# Mutations in a minibinder against a cupin barrel protein

The target is Cupin 2, conserved barrel domain protein, from Actinomycetota.

Target sequence: MKSGSTNDLEYRFGDHGPAYVIRDPSSEIGVLRLRPGDDMTNHIHHFCDESFIVLEGSATLWVGCERRYLLGVGDVYRCSPGEMHYFVNETDAPFRMVFVKSPASPGDTVNLPWTPGQPAPHVPETPAL

Starting binder sequence: GPEPTPEDREASDAFFRLLYSFMMQNIEYFVAPGDIARKEELAGRVQEIMASYADALLAAYAAGDEERVLEVYLAAADEIQGLLEKELGRKFL

Predicted structure:
Amino acid sequence: MKSGSTNDLEYRFGDHGPAYVIRDPSSEIGVLRLRPGDDMTNHIHHFCDESFIVLEGSATLWVGCERRYLLGVGDVYRCSPGEMHYFVNETDAPFRMVFVKSPASPGDTVNLPWTPGQPAPHVPETPAL
Amino acid sequence: GPEPTPEDREASDAFFRLLYSFMMQNIEYFVAPGDIARKEELAGRVQEIMASYADALLAAYAAGDEERVLEVYLAAADEIQGLLEKELGRKFL
């Protein structure tokens, strides 16, 4: 049995970015914090699904550089392997969401920077095992 | 500790090949297409980090310690991610 908290986390970039809470072979669980005006790089995961559960505030999620979703507390989303996702907090309040990556696939993230108005980047092929 | 088997060595090599591939895809996106020297420099530094974790990963496989395998792999991936963030000026997930 493992436990943790979504409170009082040490975020990767100080007061924003990801913070991992539980990491084991079945899943990695953490919290993403975006300050007003922050974004998080558009990216994919090659092997894991990534679920998102909003804890606090709101933000915009872009999937595939095309579909836009406004996220609010209690909303749940999941991206499949290879689906690009981009988050931006265009509000005046902090945004926090739980992310669950399953199964654990460390390092399978490929950052593909993009913002609305740009052509979508090419999604690279999944490497062979 | 127990001696690594050929299967343990192959499992370690396969994980490092995947990790290397993922990290090179990140490098390829951020480094100018003609700057071969920069790509080779970063690739070499990625390989050095992976090499520094190789003994620990093999030991974890040989012990059958699945959680320790993940811990070693996470540490290697996180260290490489930190290198690339610093060298490419980007925030990574």

All structures and binding changes described here are computational predictions, not laboratory observations.

Round 1. The starting binder, our first template, receives arginine in place of Asn26 in helix 1 and tryptophan in place of Glu85 in helix 3. The predicted loss is large, and the template stays. Asn26 hydrogen-bonds to the target's Thr109 and Asn111, while Glu85 forms a salt bridge with target Arg12. The variant cannot be placed reliably. Disruption of these polar contacts is a plausible cause, but neither mutation can be blamed alone.

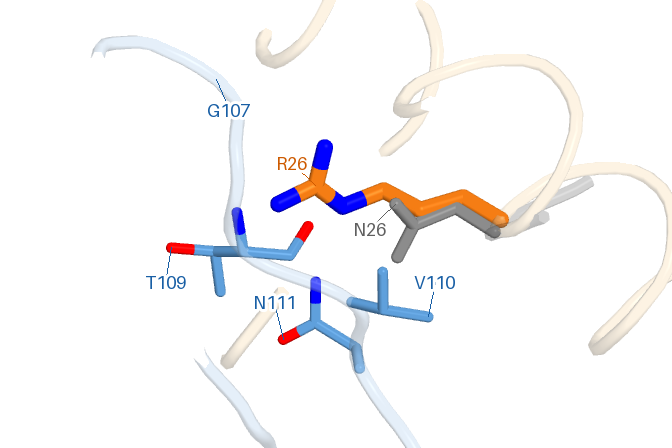
Arginine (orange) in place of Asn26 (gray), with the variant overlaid on the template's pose near target Thr109, Val110 and Asn111 (blue). Dashes in these pictures mark polar contacts in a single prediction; a bond that most other predictions lack is treated as absent in the text.

Round 2. Arginine in place of Phe22 in helix 1, with leucine in place of Glu66 in helix 3, is predicted to destabilize the complex severely. Both are dropped. In the template, Phe22 nestles among target His46, Phe47, Gly107, Asp108 and Pro127, and Glu66 touches target Pro25. No trustworthy pose emerges, though burying a charge where an aromatic ring sat is probably costly.

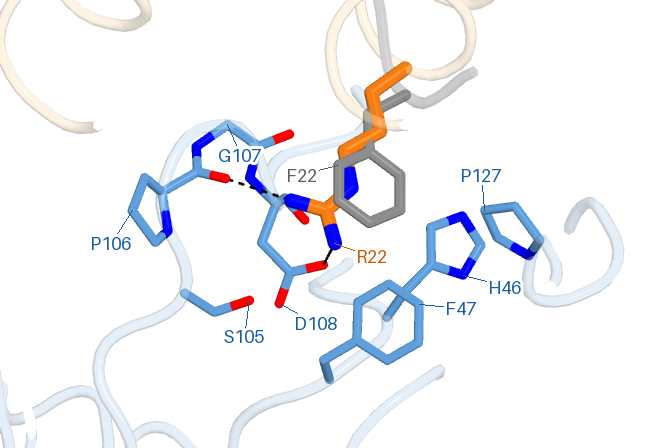
Arginine in place of Phe22, beside target His46, Phe47 and Pro127.

Round 3. With threonine in place of Met23 in helix 1, the modelled interface improves, and this variant becomes the template. Methionine only grazes target Gly107, and threonine has no lasting contact. Elsewhere, binder Tyr29 shifts its hydrogen bond from the backbone of target Pro113 to that of His122, and binder Leu93 reaches target Thr41. The benefit may therefore be indirect.

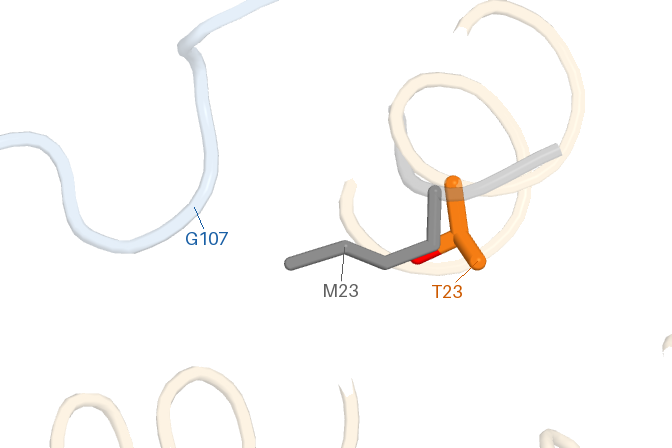
Threonine in place of Met23, shown with target Gly107.

Round 4. Arginine in place of Leu74 in helix 3 is predicted to be neutral and is not retained. Both side chains rest against target Arg23 and Pro106. Arginine adds a salt bridge to target Glu28 but also brings its positive charge near Arg23, so attraction and repulsion may cancel.

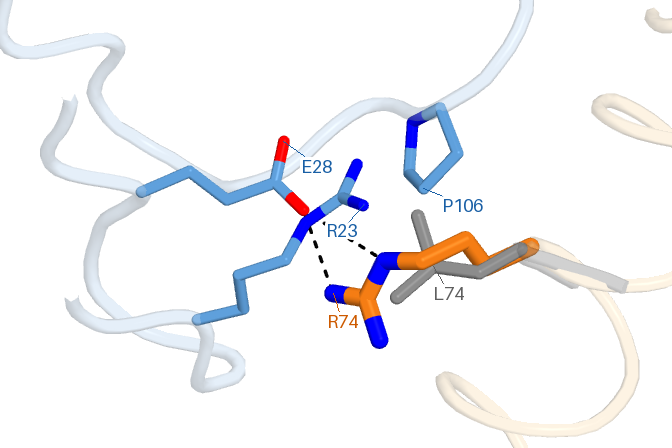
Arginine in place of Leu74, near target Arg23, Glu28 and Pro106.

Round 5. Proline in place of Leu18 in helix 1 ranks worse, leaving the template unchanged. Leucine spans target Phe47, Pro127 and Leu129, whereas proline reaches only Leu129. Besides covering less of this hydrophobic patch, proline lacks a backbone amide hydrogen and may distort the helix.

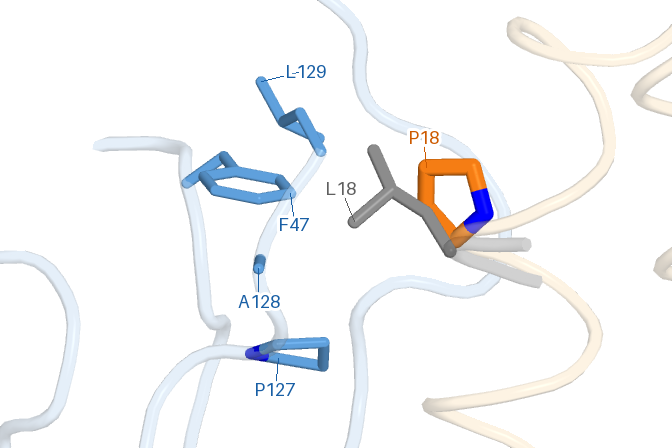
Proline in place of Leu18, with target Phe47, Pro127 and Leu129.

Round 6. Lysine in place of Glu67 in helix 3 makes little predicted difference, so glutamate stays. The salt bridge to target Lys2 disappears, and the new lysine finds no steady partner. That bridge apparently contributes little, as is common for charge pairs exposed to water.

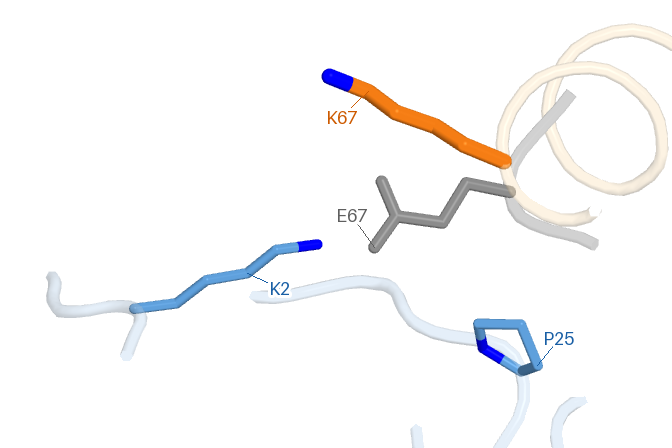
Lysine in place of Glu67, shown with target Lys2 and Pro25.

Round 7. With lysine in place of Leu70 in helix 3, the modelled interface deteriorates sharply, and the mutation is discarded. Leucine fits against target Asp24, Pro25, Ala104 and Pro106. The variant has no dependable pose, but this largely nonpolar patch probably accommodates a charged amine poorly.

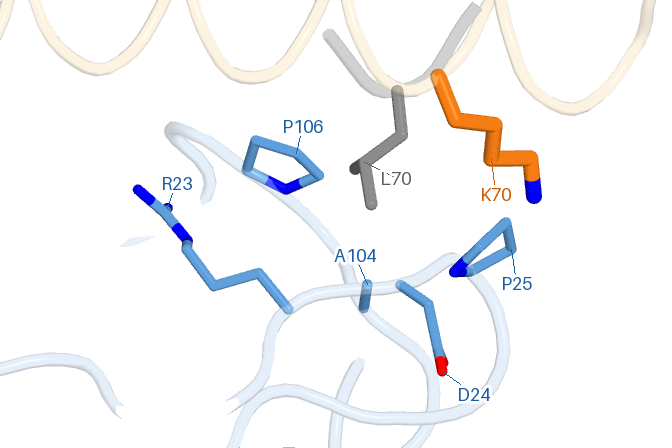
Lysine in place of Leu70, near target Asp24, Pro25, Ala104 and Pro106.

Round 8. Glutamate in place of Gln81 in helix 3 is predicted to be deleterious and is set aside. A hydrogen bond to target Arg12 becomes a salt bridge, which looks favorable and does not explain the result. The cost may lie at binder Leu93, which loses its contact with target Thr41 and its backbone hydrogen bond to target Asn111.

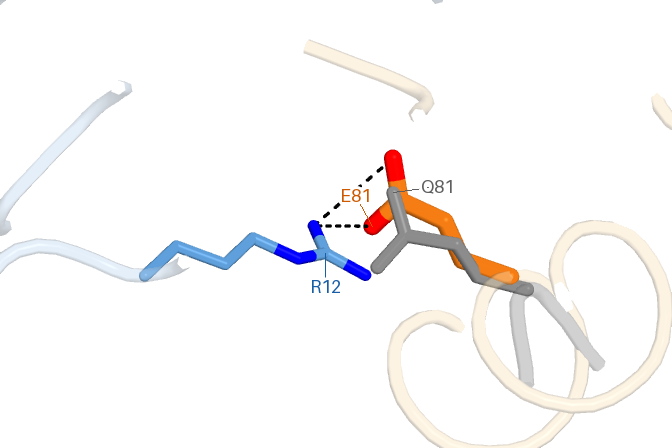
Glutamate in place of Gln81, beside target Arg12.

Round 9. Valine in place of Gln25 in helix 1 brings a large predicted loss, so glutamine remains. Valine still touches target Val110 and Pro124 but cannot reproduce the hydrogen bonds to target His46 and the Glu125 backbone. Neighboring binder Asn26 also loses a hydrogen bond to target Asn111, suggesting that glutamine helps position this stretch of helix.

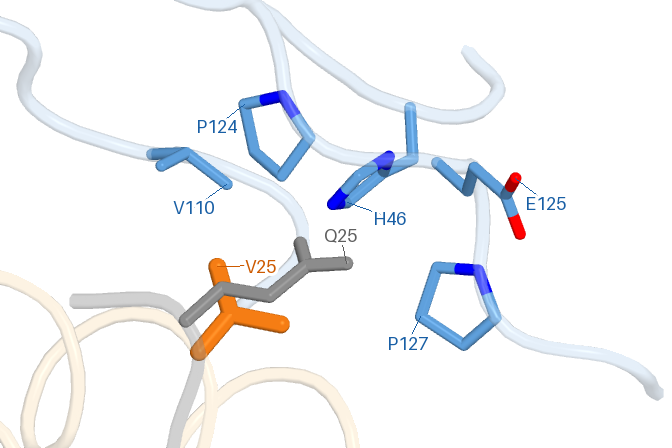
Valine in place of Gln25, with target His46, Val110, Pro124 and Glu125.

Round 10. Isoleucine in place of Phe30 in helix 1 is predicted to destabilize the complex and is not kept. The phenyl ring lies against target Asn111 and Pro113, while the shorter isoleucine holds no steady contact. Binder Phe92 and Leu93 lose backbone hydrogen bonds to the target too, so the ring may also support the binder's terminal loop.

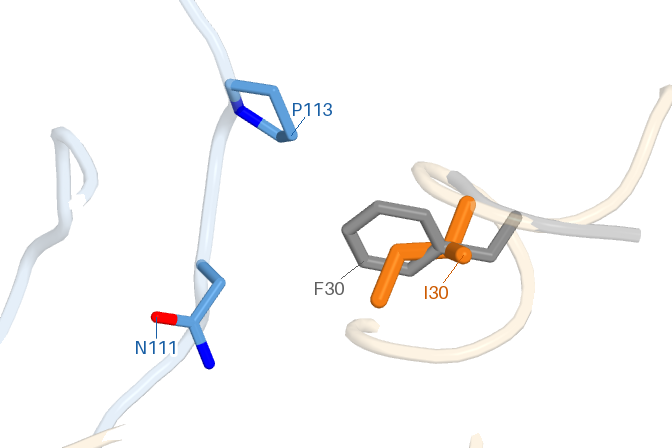
Isoleucine in place of Phe30, near target Asn111 and Pro113.

Round 11. Tyrosine in place of Gln25 ranks far worse, and the template holds. The ring preserves packing with target Val110 and Pro124 and adds Leu112, yet the hydrogen bonds to target His46 and Glu125 vanish. Since small and large replacements share this defect, glutamine's amide appears to matter more than bulk.

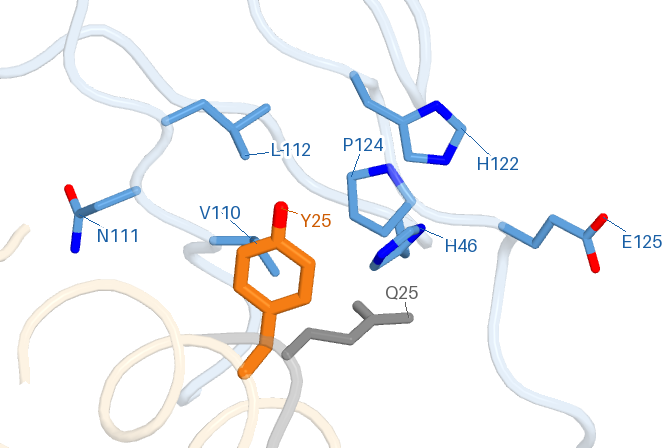
Tyrosine in place of Gln25, among target His46, Val110, Leu112, Pro124 and Glu125.

Round 12. Alanine in place of Tyr29 in helix 1 and glutamine in place of Tyr73 in helix 3 give a predicted gain, and both enter the template. Position 29 gives up packing with target Leu112 and a hydrogen bond to the His122 backbone, leaving only glancing contacts. Position 73 still touches target Pro106. Binder Phe15 now meets that proline too, and binder Asp78 gains a salt bridge with target Arg23. Smaller side chains may let the helices settle better, but the two contributions cannot be separated.

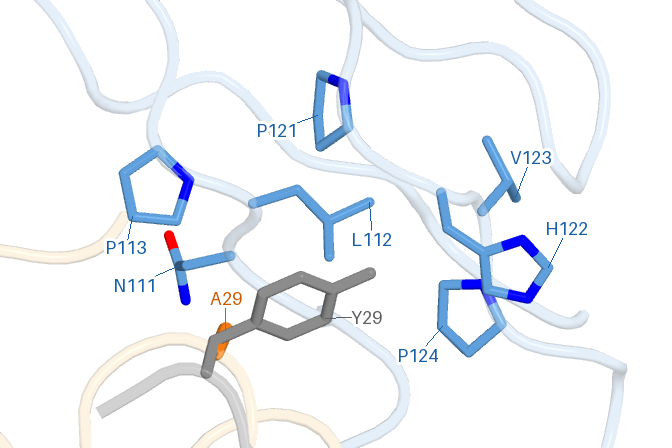
Alanine in place of Tyr29, with target Leu112, Pro113 and His122.

Round 13. Isoleucine in place of Phe22, together with tryptophan in place of Leu70, ranks about level with the template and is not adopted. Isoleucine loses target Phe47 but keeps the ring's other partners. Tryptophan trades target Ala104 for Arg23. Both sites seem to tolerate other hydrophobic residues, although a gain at one could hide a loss at the other.

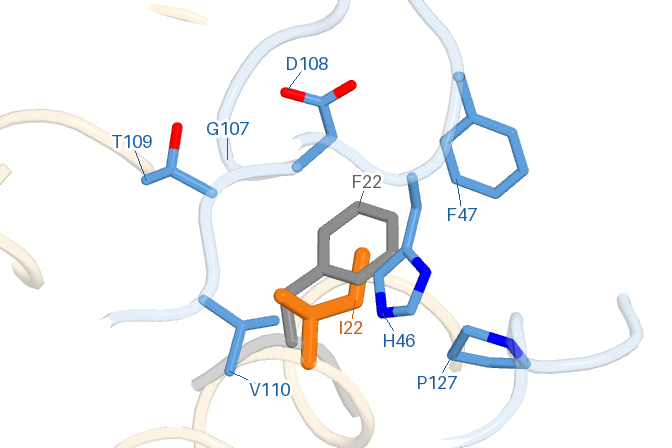
Isoleucine in place of Phe22, near target His46, Phe47 and Pro127.

Round 14. Asparagine in place of Glu85 is predicted to be neutral, and the template keeps glutamate. The salt bridge to target Arg12 goes without replacement, and binder Gln81 stops packing against that arginine. This charge pair thus appears dispensable here.

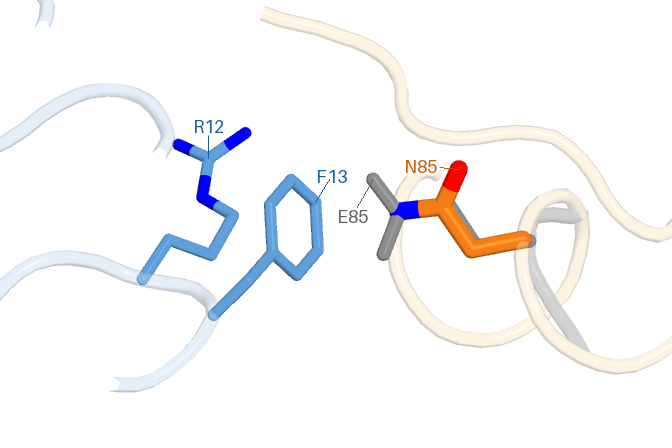
Asparagine in place of Glu85, shown with target Arg12 and Phe13.

Round 15. With valine in place of Gln25 and tryptophan in place of Asp78 in helix 3, the modelled interface deteriorates. Neither is carried forward. Valine again forfeits the hydrogen bonds to target His46 and Glu125, while tryptophan exchanges the salt bridge with target Arg23 for packing on Arg12 and Tyr20. Round 9 makes valine the likely culprit, but tryptophan's own effect is unknown.

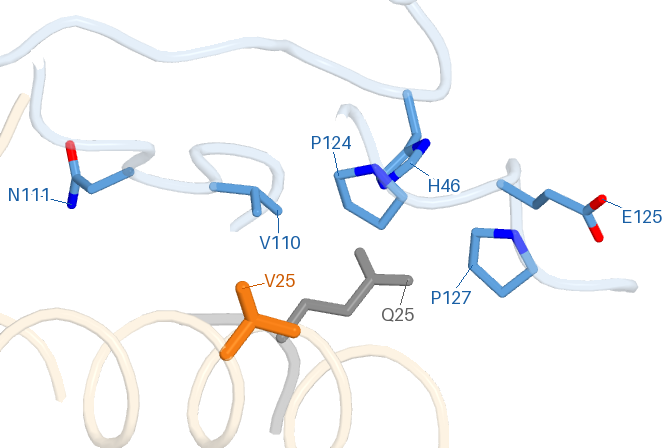
Valine in place of Gln25, beside target His46, Val110 and Glu125.

Round 16. Arginine in place of Glu67 produces no appreciable predicted change, so the template stands. A salt bridge to target Asp24 replaces the one to Lys2. As in round 6, the sign of the charge here seems to matter little.

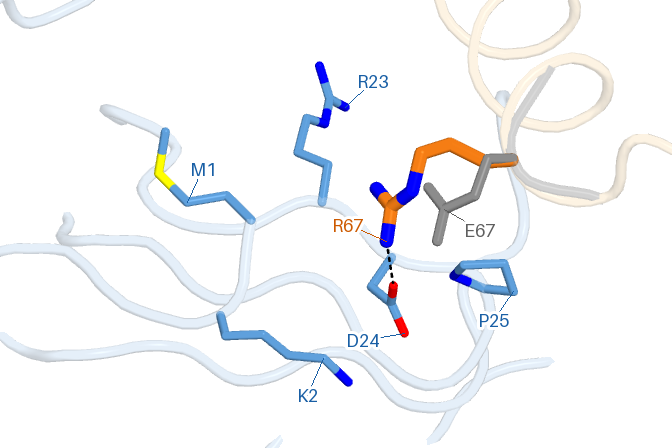
Arginine in place of Glu67, near target Lys2 and Asp24.

Round 17. Valine in place of Arg90 in the terminal loop is predicted to stabilize the complex and joins the template. Arginine has no consistent target partner, whereas valine sits against target Thr41 and Asn111. Binder Phe30 adds contact with target Leu112, and binder Glu85 with target Arg12 and Phe13. This packing plausibly outweighs the hydrogen bonds lost from binder Gln81 to target Arg12 and from binder Lys91 to target His16.

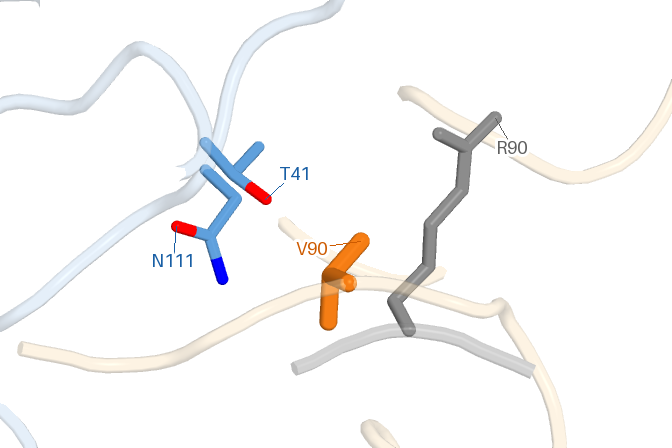
Valine in place of Arg90, with target Thr41 and Asn111.

The best design overall carries Thr23, Ala29, Gln73 and Val90. It ranks far better than the start, and its interface is predicted with confidence.

Final binder sequence: GPEPTPEDREASDAFFRLLYSFTMQNIEAFVAPGDIARKEELAGRVQEIMASYADALLAAYAAGDEERVLEVQLAAADEIQGLLEKELGVKFL

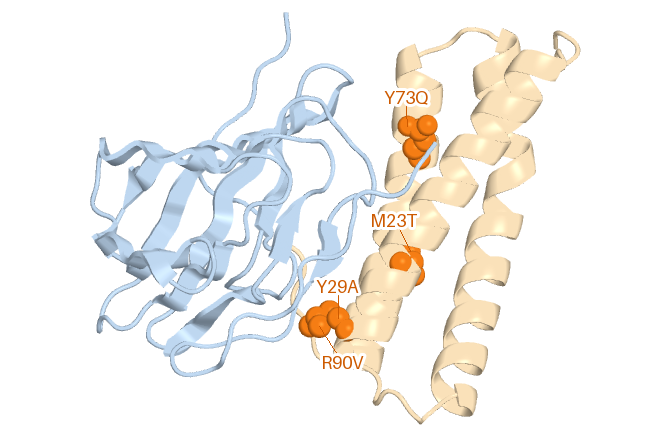
The final complex, with the target pale blue, the binder pale orange and side chains that differ from the start as orange spheres.

In helix 1, the predictions favor hydrogen-bonding amides flanked by hydrophobic residues. Binder Gln25 bonds to target His46 and the Glu125 backbone, and every variant replacing it ranks lower. Binder Asn26 bonds to target Thr109 and Asn111, though it is never tested alone. Around them, binder Leu18 and Phe22 cover the patch at target Phe47, and binder Phe30 reaches target Pro113. Threonine is favored at binder position 23, as is the pairing of Ala29 with Gln73.

In helix 3, the predictions favor a hydrophobic residue at position 70, against target Pro25 and Pro106, and glutamine over glutamate at 81. The salt bridges from binder positions 67 and 85 appear optional. In the terminal loop, compact, nonpolar valine is favored over arginine at 90, while binder Leu93 lies among target Leu32, Met40, His43 and Phe99.

The predictions argue against losing the binder's amide at 25, putting proline at 18, shortening Phe30 to isoleucine, or placing a positive charge at 70 or, less certainly, at 22.